# Fitting a helical minibinder to YurZ

The surface of YurZ that this binder covered is built almost entirely from helices, with hydrophobic side chains scattered among polar and charged ones. YurZ is an alkylhydroperoxidase/carboxymuconolactone decarboxylase family protein from Bacillaceae, and the sequence used may be just one domain.

Target: MSSMVELKHLQQLNAQVTSDIEKLNEHYPEIQKSYLQLQDDVLEDGYVSRKDKELILVGINAARRYEKGMIHHTKRAIDSGATIHELVETLTPCILSRGIPAWLEGIKAIDYAQDYLGEKDVNLEHPGEVSDISTIQEALDYFKTEANGQKPNWVSLLQSEAEHVLLHYGQLRSSILKDGYLERKMKEFTLIGINVAEQYEEGVRLHVNAAKKLGATPEELAEVALTATLTAGIPAWFEISEYL

Starting binder, 94 residues: NARLDRVIRRIFRLFTDFLQNAELIGTYLPDGKEVLQQLLDDMDEILAALQRAIEAEGDPARQEELIDELEALVDRMERRHDAAVAEAEELKRQ

Here is the predicted structure of the unmutated complex.
């Protein structure tokens, strides 16, 4: 039974490879060569490692619910040394930007990684950390700090209309963004990439600022933004480069 | 059967390596279409051999013979794939 399940997975992979090769027989080989060179230049080790760039692309593809791209970059991240724990922590920030459905898509990447590595009993719990937020006032202080001292209007509205939602969201956000197997800076890079791909300027500014406070350099931020443009397209670079 | 489990994981890695590298091979190798087809044929042969090895679970001596055949097919595809990738990477650097 287990071997028959694995045979089915391999048959699906064969079908995917066959489909990809049929698409490669289509026209435009010079454009394809140019794109592959661009991709290679962007994803090589630099101020941000190859591993981390691949993890960012896993998060972006999960948030966009593009399973093929998500699995592709999951394999590349693992081959570059990423662990299942790091993969989980690159995917949980997707909850904050695109909700539970993006996380559920990300679980497919975790399932793939467990099969690929043969590591079925990995402990996926965050190492010993829970949110420090336990009161409404602590949640308010958290969001004010995250917004550089100015309480956002949406926080004020939640405070007045659904105070317990504000508390529990504060607990969720703070727990996801704590240092763990990935530092918060890396989680912020993933969120930058997601917001670049979504063309959401306010989100890009927020997460770039958070990354800078965590020691991100202009060189690192440029590489994160370029990594995101592989999904978002080059015009996104024209707009985003003004905020770096 | 631990041996079979190890070969299955090896096949999984090889097939996903090929998926990742198919575009590189097809774009840069002059005979890339033919090489890609050979690798697809290798995959089909490996899957057929794997199925036979799984179905022989009740006959350990027969299963070991089928695993030998499976490993030989995996070795052949691996050599072809790795050579194609190495050549494609060299051509890309030019």
């Amino acid at each position: 039974m287990s071997s028959m399940v694995e045979l089915k997975h391999l048959q699906q992979l064969n079908a995917q490879v066959t489909s990809d090769i049929e698409k490669l027989n289509e026209h435009y080989p010079e454009i394809q060569k140019s794109y592959l060179q661009l991709q290679d230049d962007v994803l090589e080790d630099g101020y941000v490692s190859r591993k981390d760039k691949e993890l960012i692309l896993v998060g972006i593809n999960a948030a966009r619910r593009y399973e093929k791209g998500m699995i592709h970059h999951t394999k590349r991240a693992i081959d570059s040394g990423a662990t299942i724990h790091e993969l989980v922590e690159t995917l949980t920030p997707c909850i904050l930007s695109r909700g539970i459905p993006a996380w559920l898509e990300g679980i497919k990447a975790i399932d793939y990684a467990q099969d690929y590595l043969g590591e079925k009993d990995v402990n996926l719990e965050h190492p010993g950390e829970v949110s420090d937020i336990s009161t409404i006032q602590e949640a308010l202080d958290y969001f004010k700090t995250e917004a550089n001292g100015q309480k956002p209007n949406w926080v004020s509205l939640l405070q007045s209309e659904a105070e317990h939602v504000l508390l529990h969201y504060g607990q969720l956000r703070s727990s996801i963004l704590k240092d763990g197997y990935l530092e918060r800076k890396m989680k912020e890079f993933t969120l930058i990439g997601i917001n670049v791909a979504e063309q959401y300027e306010e989100g890009v500014r927020l997460h770039v600022n958070a990354a800078k406070k965590l020691g991100a350099t202009p060189e690192e931020l440029a590489e994160v933004a370029l990594t995101a443009t592989l999904t978002a397209g080059i015009p996104a670079w024209f707009e985003i480069s003004e905020y770096l | 059967n631990a041996r079979l489990d190890r070969v299955i994981r090896r096949i999984f890695r090889l097939f996903t390596d090929f998926l990742q590298n198919a575009e590189l091979i097809g774009t840069y190798l002059p005979d890339g279409k033919e090489v890609l087809q050979q690798l697809l044929d290798d995959m089909d042969e490996i899957l057929a051999a794997l199925q036979r090895a799984i179905e022989a679970e009740g006959d350990p001596a027969r299963q070991e013979e089928l695993i030998d055949e499976l490993e030989a097919l995996v070795d052949r595809m691996e050599r072809r794939h790795d050579a194609a990738v190495a050549e494609a990477e060299e051509l890309k650097r030019q």

Every structure here, and every gain, loss or tie, was computed rather than measured. Each variant was made from and compared with the best design so far, called the working design.

## 1. Gln20→Asp and Glu23→Met

The call for Gln20→Asp with Glu23→Met was that predicted binding went up. The starting binder could not be placed reliably on the target, but this one could. On the binder's first helix, Asp20 formed a salt bridge with target Lys75 and a hydrogen bond to His72, while Met23 rested against target Leu24 and Leu36. Acid met base and nonpolar met nonpolar, though neither edit could be credited alone. Both entered the working design.

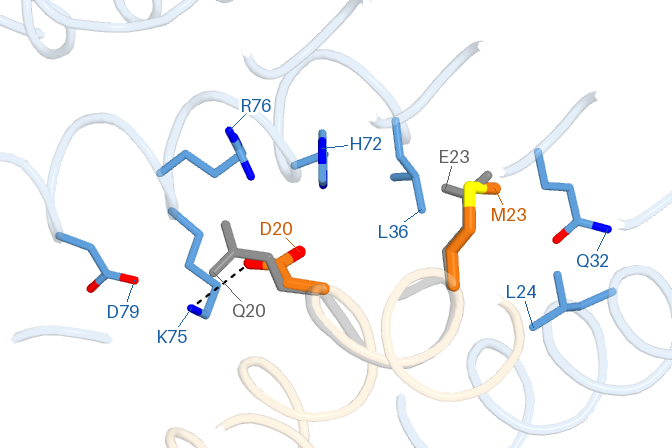
Gln20→Asp and Glu23→Met near target Leu24, Leu36, His72 and Lys75, with old side chains gray, new ones orange and target residues blue. Each close-up shows one of several predicted models, with close polar atoms joined by dashes; the text follows the consensus of the predictions, so the two can differ.

## 2. Tyr28→Gln and Lys33→Glu

With Tyr28→Gln and Lys33→Glu, the binder's modelled hold loosened, and its placement became uncertain. Tyr28 had lain against the target's Lys33 and Leu36 and hydrogen-bonded to Gln37, whereas the binder's own Lys33 only grazed target Asn25. Losing the aromatic ring seemed the likelier cause. Neither edit was kept.

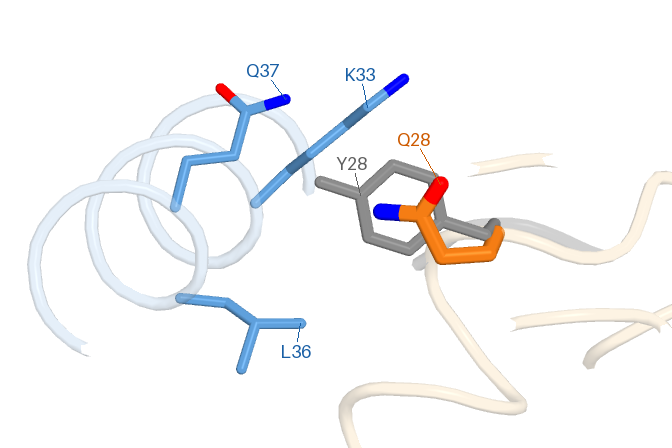
Tyr28→Gln beside target Lys33, Leu36 and Gln37.

## 3. Leu4→Ile

For Leu4→Ile, the predicted verdict was an equivalent binder. Both side chains merely brushed target Ser3, so moving the branch point probably had little to act on. Leu4 stayed.

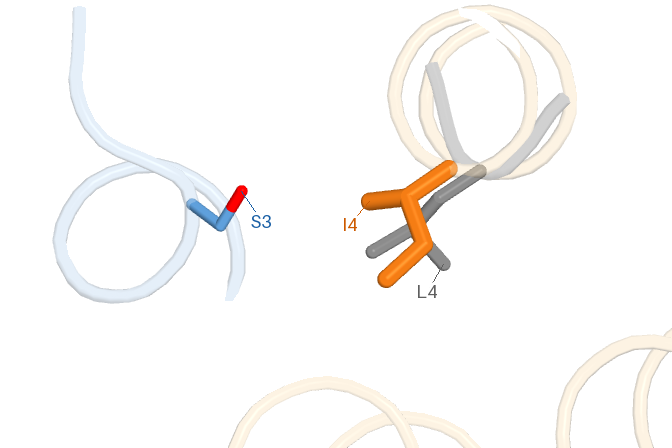
Leu4→Ile beside target Ser3.

## 4. Lys33→Ser

The call for Lys33→Ser was that computed binding stayed flat. The binder's lysine had made only glancing contact with target Asn25, and serine made no lasting contact. The edit was not kept, but it strengthened the suspicion that variant 2 had suffered from losing Tyr28.

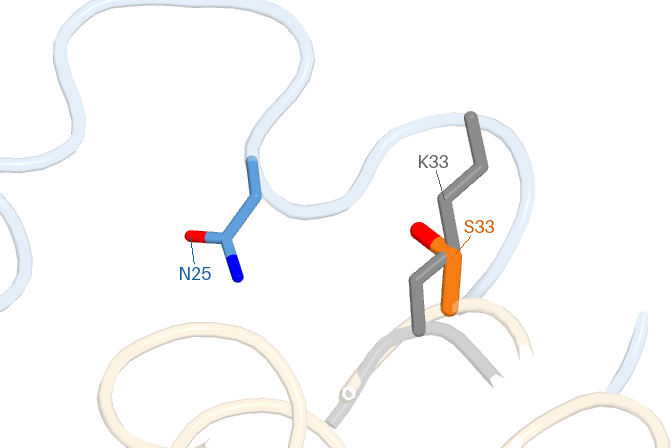
Lys33→Ser near target Asn25.

## 5. Met43→Glu

With Met43→Glu, the predicted hold tightened greatly. On the binder's second helix, methionine had leaned on target Asn14 and Val17. Glutamate sat against Gln11 and Asn14 and hydrogen-bonded to the latter, suggesting that these amides suited a polar partner.

The whole binder also shifted. Its Ile11 moved from target Leu10 to Leu7, its Phe12 left Tyr112 and gained Ser3 and Glu6, and its Ile8 lost Glu6. The benefit may therefore have reached beyond the hydrogen bond. Glu43 joined the working design.

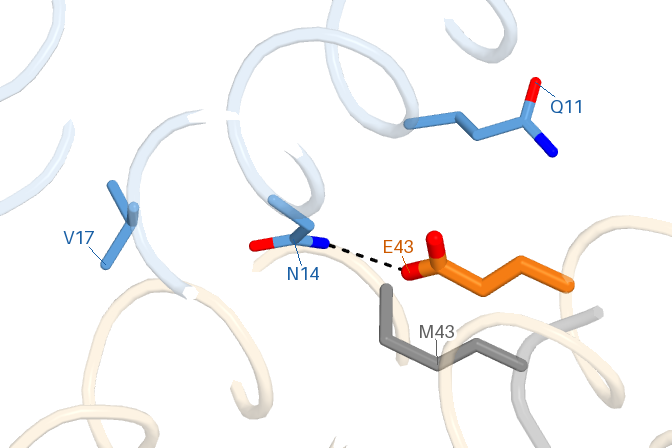
Met43→Glu among target Gln11, Asn14 and Val17.

## 6. Ala22→Gln and Thr27→Val

For Ala22→Gln with Thr27→Val, the computed verdict was an impaired binder. Ala22 had skimmed target Val17 and Ile21, while glutamine reached Val17 and hydrogen-bonded to Asn14 and Thr18. Valine preserved threonine's packing against target Gln32, Lys33 and Leu36 but had no hydroxyl to bond with Gln32. Binder Met23 also lost target Ile21. The new hydrogen bonds apparently did not cover the costs, and both edits were dropped.

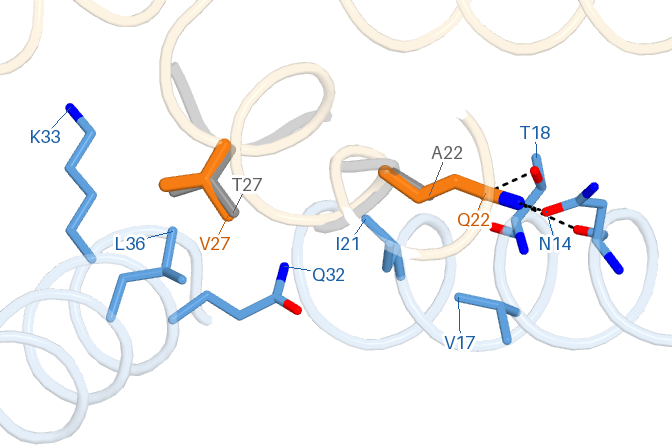
Ala22→Gln and Thr27→Val near target Asn14, Thr18, Gln32 and Leu36.

## 7. Asp17→Asn and Leu19→Lys

The call for Asp17→Asn with Leu19→Lys was that predicted binding went down. Neutral asparagine reduced a salt bridge with target Lys75 to a hydrogen bond. Leu19 had nestled against target Leu13, Val17 and Ile71, but lysine only grazed Leu10 and Asn14. Binder Thr16 also lost its hydrogen bond to target Tyr112. Either edit could have been responsible, and neither was kept.

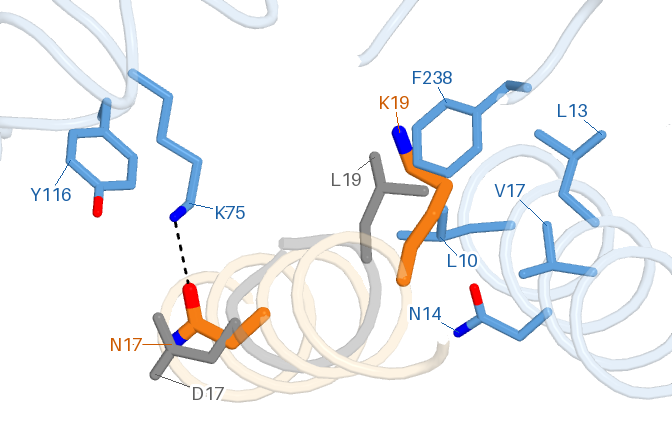
Asp17→Asn and Leu19→Lys near target Leu13, Val17 and Lys75.

## 8. Thr27→Asp and Lys33→Arg

With Thr27→Asp and Lys33→Arg, the modelled hold loosened sharply, leaving no dependable placement. Thr27 had bonded to target Gln32 and touched Leu36, and binder Lys33 had rested on target Glu22. A carboxylate beside a leucine may have been costly, but arginine's share was unknown. Both were discarded.

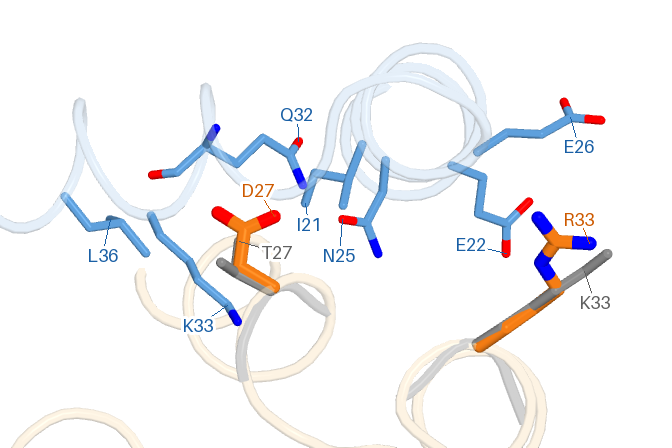
Thr27→Asp and Lys33→Arg, overlaid on the working design's pose, near target Glu22, Gln32 and Leu36.

## 9. Gly26→Ile

For Gly26→Ile, the predicted verdict was an equivalent binder. Isoleucine retained glycine's backbone hydrogen bond to target Asn25 and added packing against Ile21, Glu22 and Asn25. Small losses elsewhere, including binder Phe12's contact with target Leu10 and binder Leu19's with Leu13, may have offset this. The working design was unchanged.

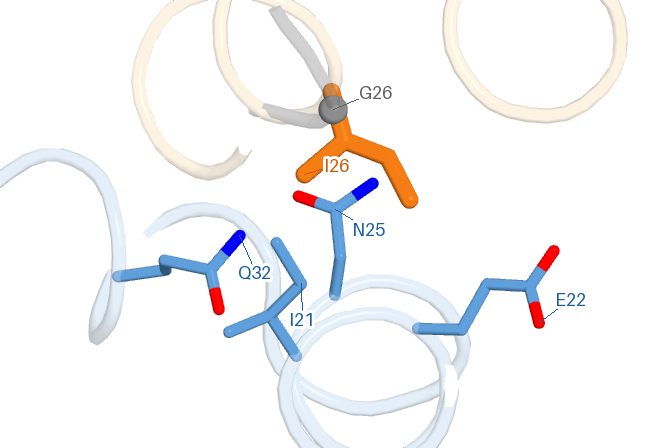
Gly26→Ile beside target Ile21, Glu22 and Asn25.

## 10. Lys33→Arg and Glu43→Tyr

The call for Lys33→Arg with Glu43→Tyr was that computed binding fell steeply. The model could no longer seat the binder with confidence. A bulky ring plausibly fitted poorly where glutamate had met target Gln11 and Asn14. However, Arg33 had also been present in variant 8 and could not be cleared. Neither edit was kept.

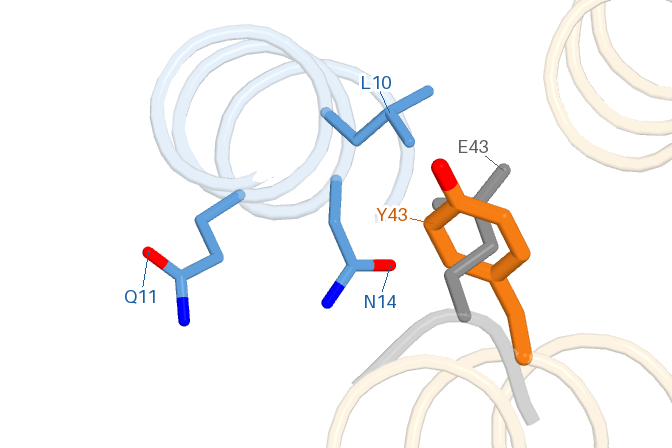
Glu43→Tyr beside target Leu10, Gln11 and Asn14.

## 11. Phe12→Ile and Lys33→Asp

With Phe12→Ile and Lys33→Asp, the predicted hold was essentially unchanged. The smaller isoleucine kept target Leu7 and Asp115 but gave up Ser3, Glu6 and Leu10, and Asp33 brought a like charge close to target Glu22. Both looked unfavorable, so the contacts did not explain the tie. The edits were set aside.

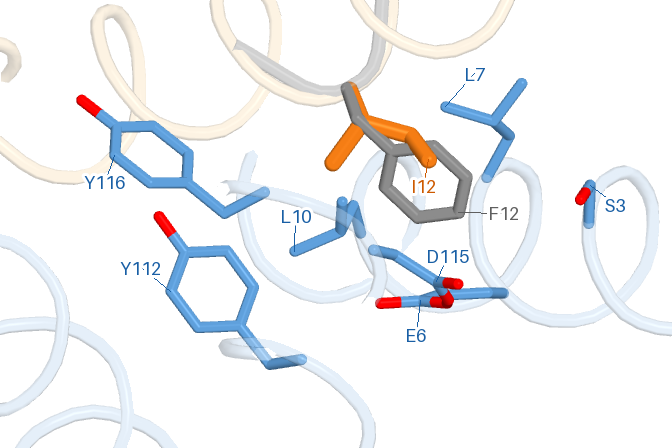
Phe12→Ile near target Ser3, Glu6, Leu7, Leu10 and Asp115.

## 12. Leu19→Lys

For Leu19→Lys alone, the modelled verdict was an impaired binder. Lysine still touched target Leu13 and found a hydrogen bond to the backbone of Lys68, but it lost Val17, Ile71 and leucine's backbone bond to Asn14. This hydrophobic patch seemed to suit a charged group poorly, which could also account for variant 7. Leu19 stayed.

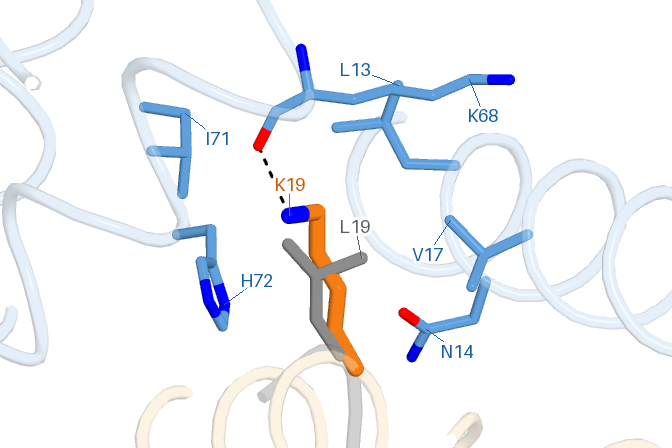
Leu19→Lys among target Leu13, Val17, Lys68 and Ile71.

## 13. Asp20→Lys

The call for Asp20→Lys was that predicted binding dropped a long way, with no credible pose remaining. Aspartate had formed salt bridges with target Lys75 and Arg76 and a hydrogen bond to His72. Reversing its charge presumably turned attraction into repulsion. Asp20 was retained.

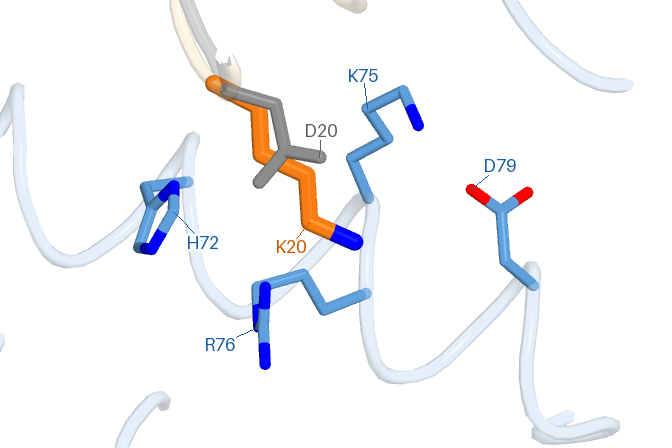
Asp20→Lys, overlaid on the working design's pose, near target His72, Lys75 and Arg76.

## 14. Thr16→Ser and Gly26→Ile

With Thr16→Ser and Gly26→Ile, the computed hold tightened greatly. Serine preserved threonine's hydrogen bond to target Tyr112 and its contact with Lys75, but now lay against Tyr116 instead of Tyr112. Ile26 again covered target Ile21, Glu22 and Asn25.

Since Ile26 alone had been neutral, the gain appeared to need serine, by itself or in combination. Removing a methyl group may have let the helix settle better, although the contacts did not explain so large an effect. Both edits entered the working design.

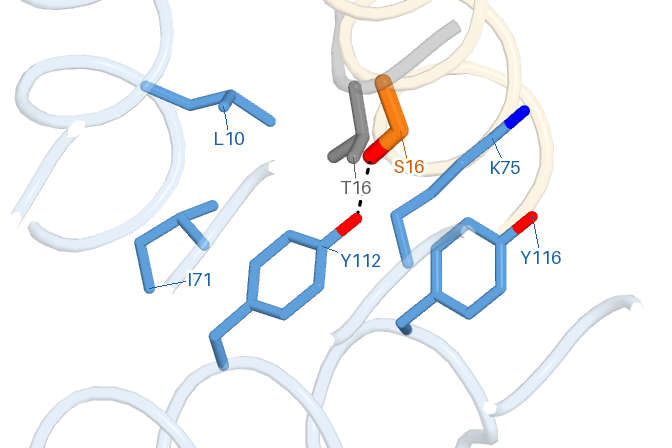
Thr16→Ser among target Lys75, Tyr112 and Tyr116.

## 15. Ile11→Met and Leu24→Glu

For Ile11→Met with Leu24→Glu, the predicted verdict was an impaired binder. Methionine touched target Leu7 as isoleucine had, and glutamate grazed target Leu36 as leucine had. These unchanged contacts offered no explanation. Both edits were dropped.

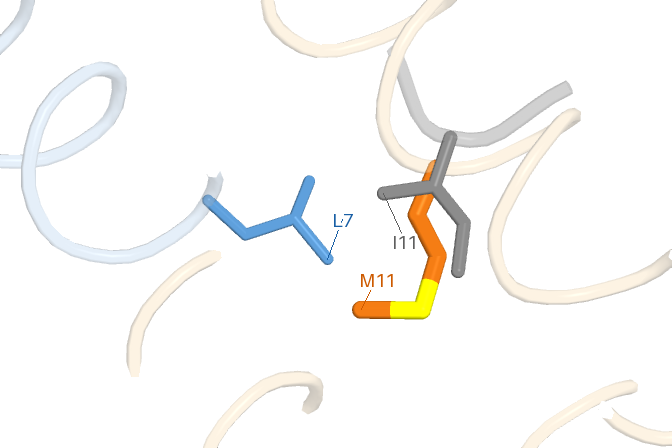
Ile11→Met beside target Leu7.

## 16. Thr27→Val and Leu91→Ala

The call for Thr27→Val with Leu91→Ala was that modelled binding stayed flat. Valine lost the hydrogen bond to target Gln32 but fitted against Gln32, Lys33 and Leu36. Position 91, on the binder's third helix, made no sustained target contact either way. The hydroxyl seemed dispensable, pointing to Gln22 as the problem in variant 6, albeit on a different background. Neither edit was kept.

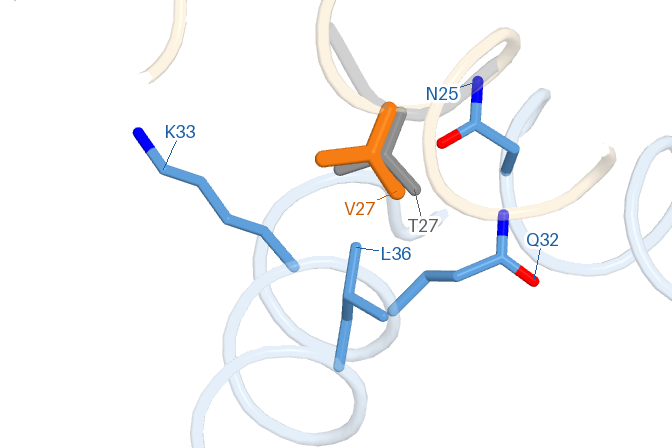
Thr27→Val beside target Gln32, Lys33 and Leu36.

## What this target wants from a binder

The best design overall was variant 14, carrying Thr16→Ser, Gln20→Asp, Glu23→Met, Gly26→Ile and Met43→Glu. It had a confidently modelled interface and was predicted to bind far better than the start.

Final binder: NARLDRVIRRIFRLFSDFLDNAMLIITYLPDGKEVLQQLLDDEDEILAALQRAIEAEGDPARQEELIDELEALVDRMERRHDAAVAEAEELKRQ

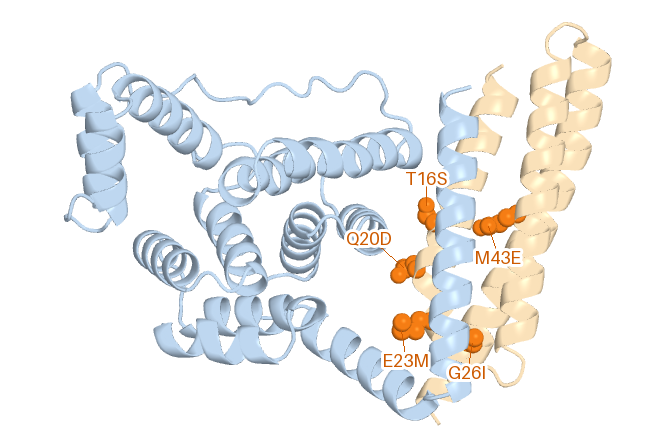
The final complex, with the target pale blue, the binder pale orange and side chains that differ from the start as orange spheres.

On the binder's first helix, the predictions favored an acid at position 20, facing target Lys75 and Arg76, and a small hydroxyl side chain at 16, bonding to target Tyr112. They favored hydrophobic residues at 19, against target Val17, and at 23, against Ile21 and Leu36. Tyrosine at 28 and threonine or valine at 27 also covered target Leu36, though those positions were edited only in pairs.

On the second helix, the predictions favored glutamate at 43, facing target Gln11 and Asn14. Binder Leu40 and Leu47 lined the same target helix but were never varied.

The clearest things to avoid were lysines at binder positions 19 and 20. Gln22, Asp27, Gln28, Arg33, Tyr43 and the Met11/Glu24 pair were suspect, with less certain individual blame. Extra contacts alone did not ensure a predicted gain: the models favored matching each side chain's charge, polarity and size to the patch it faced.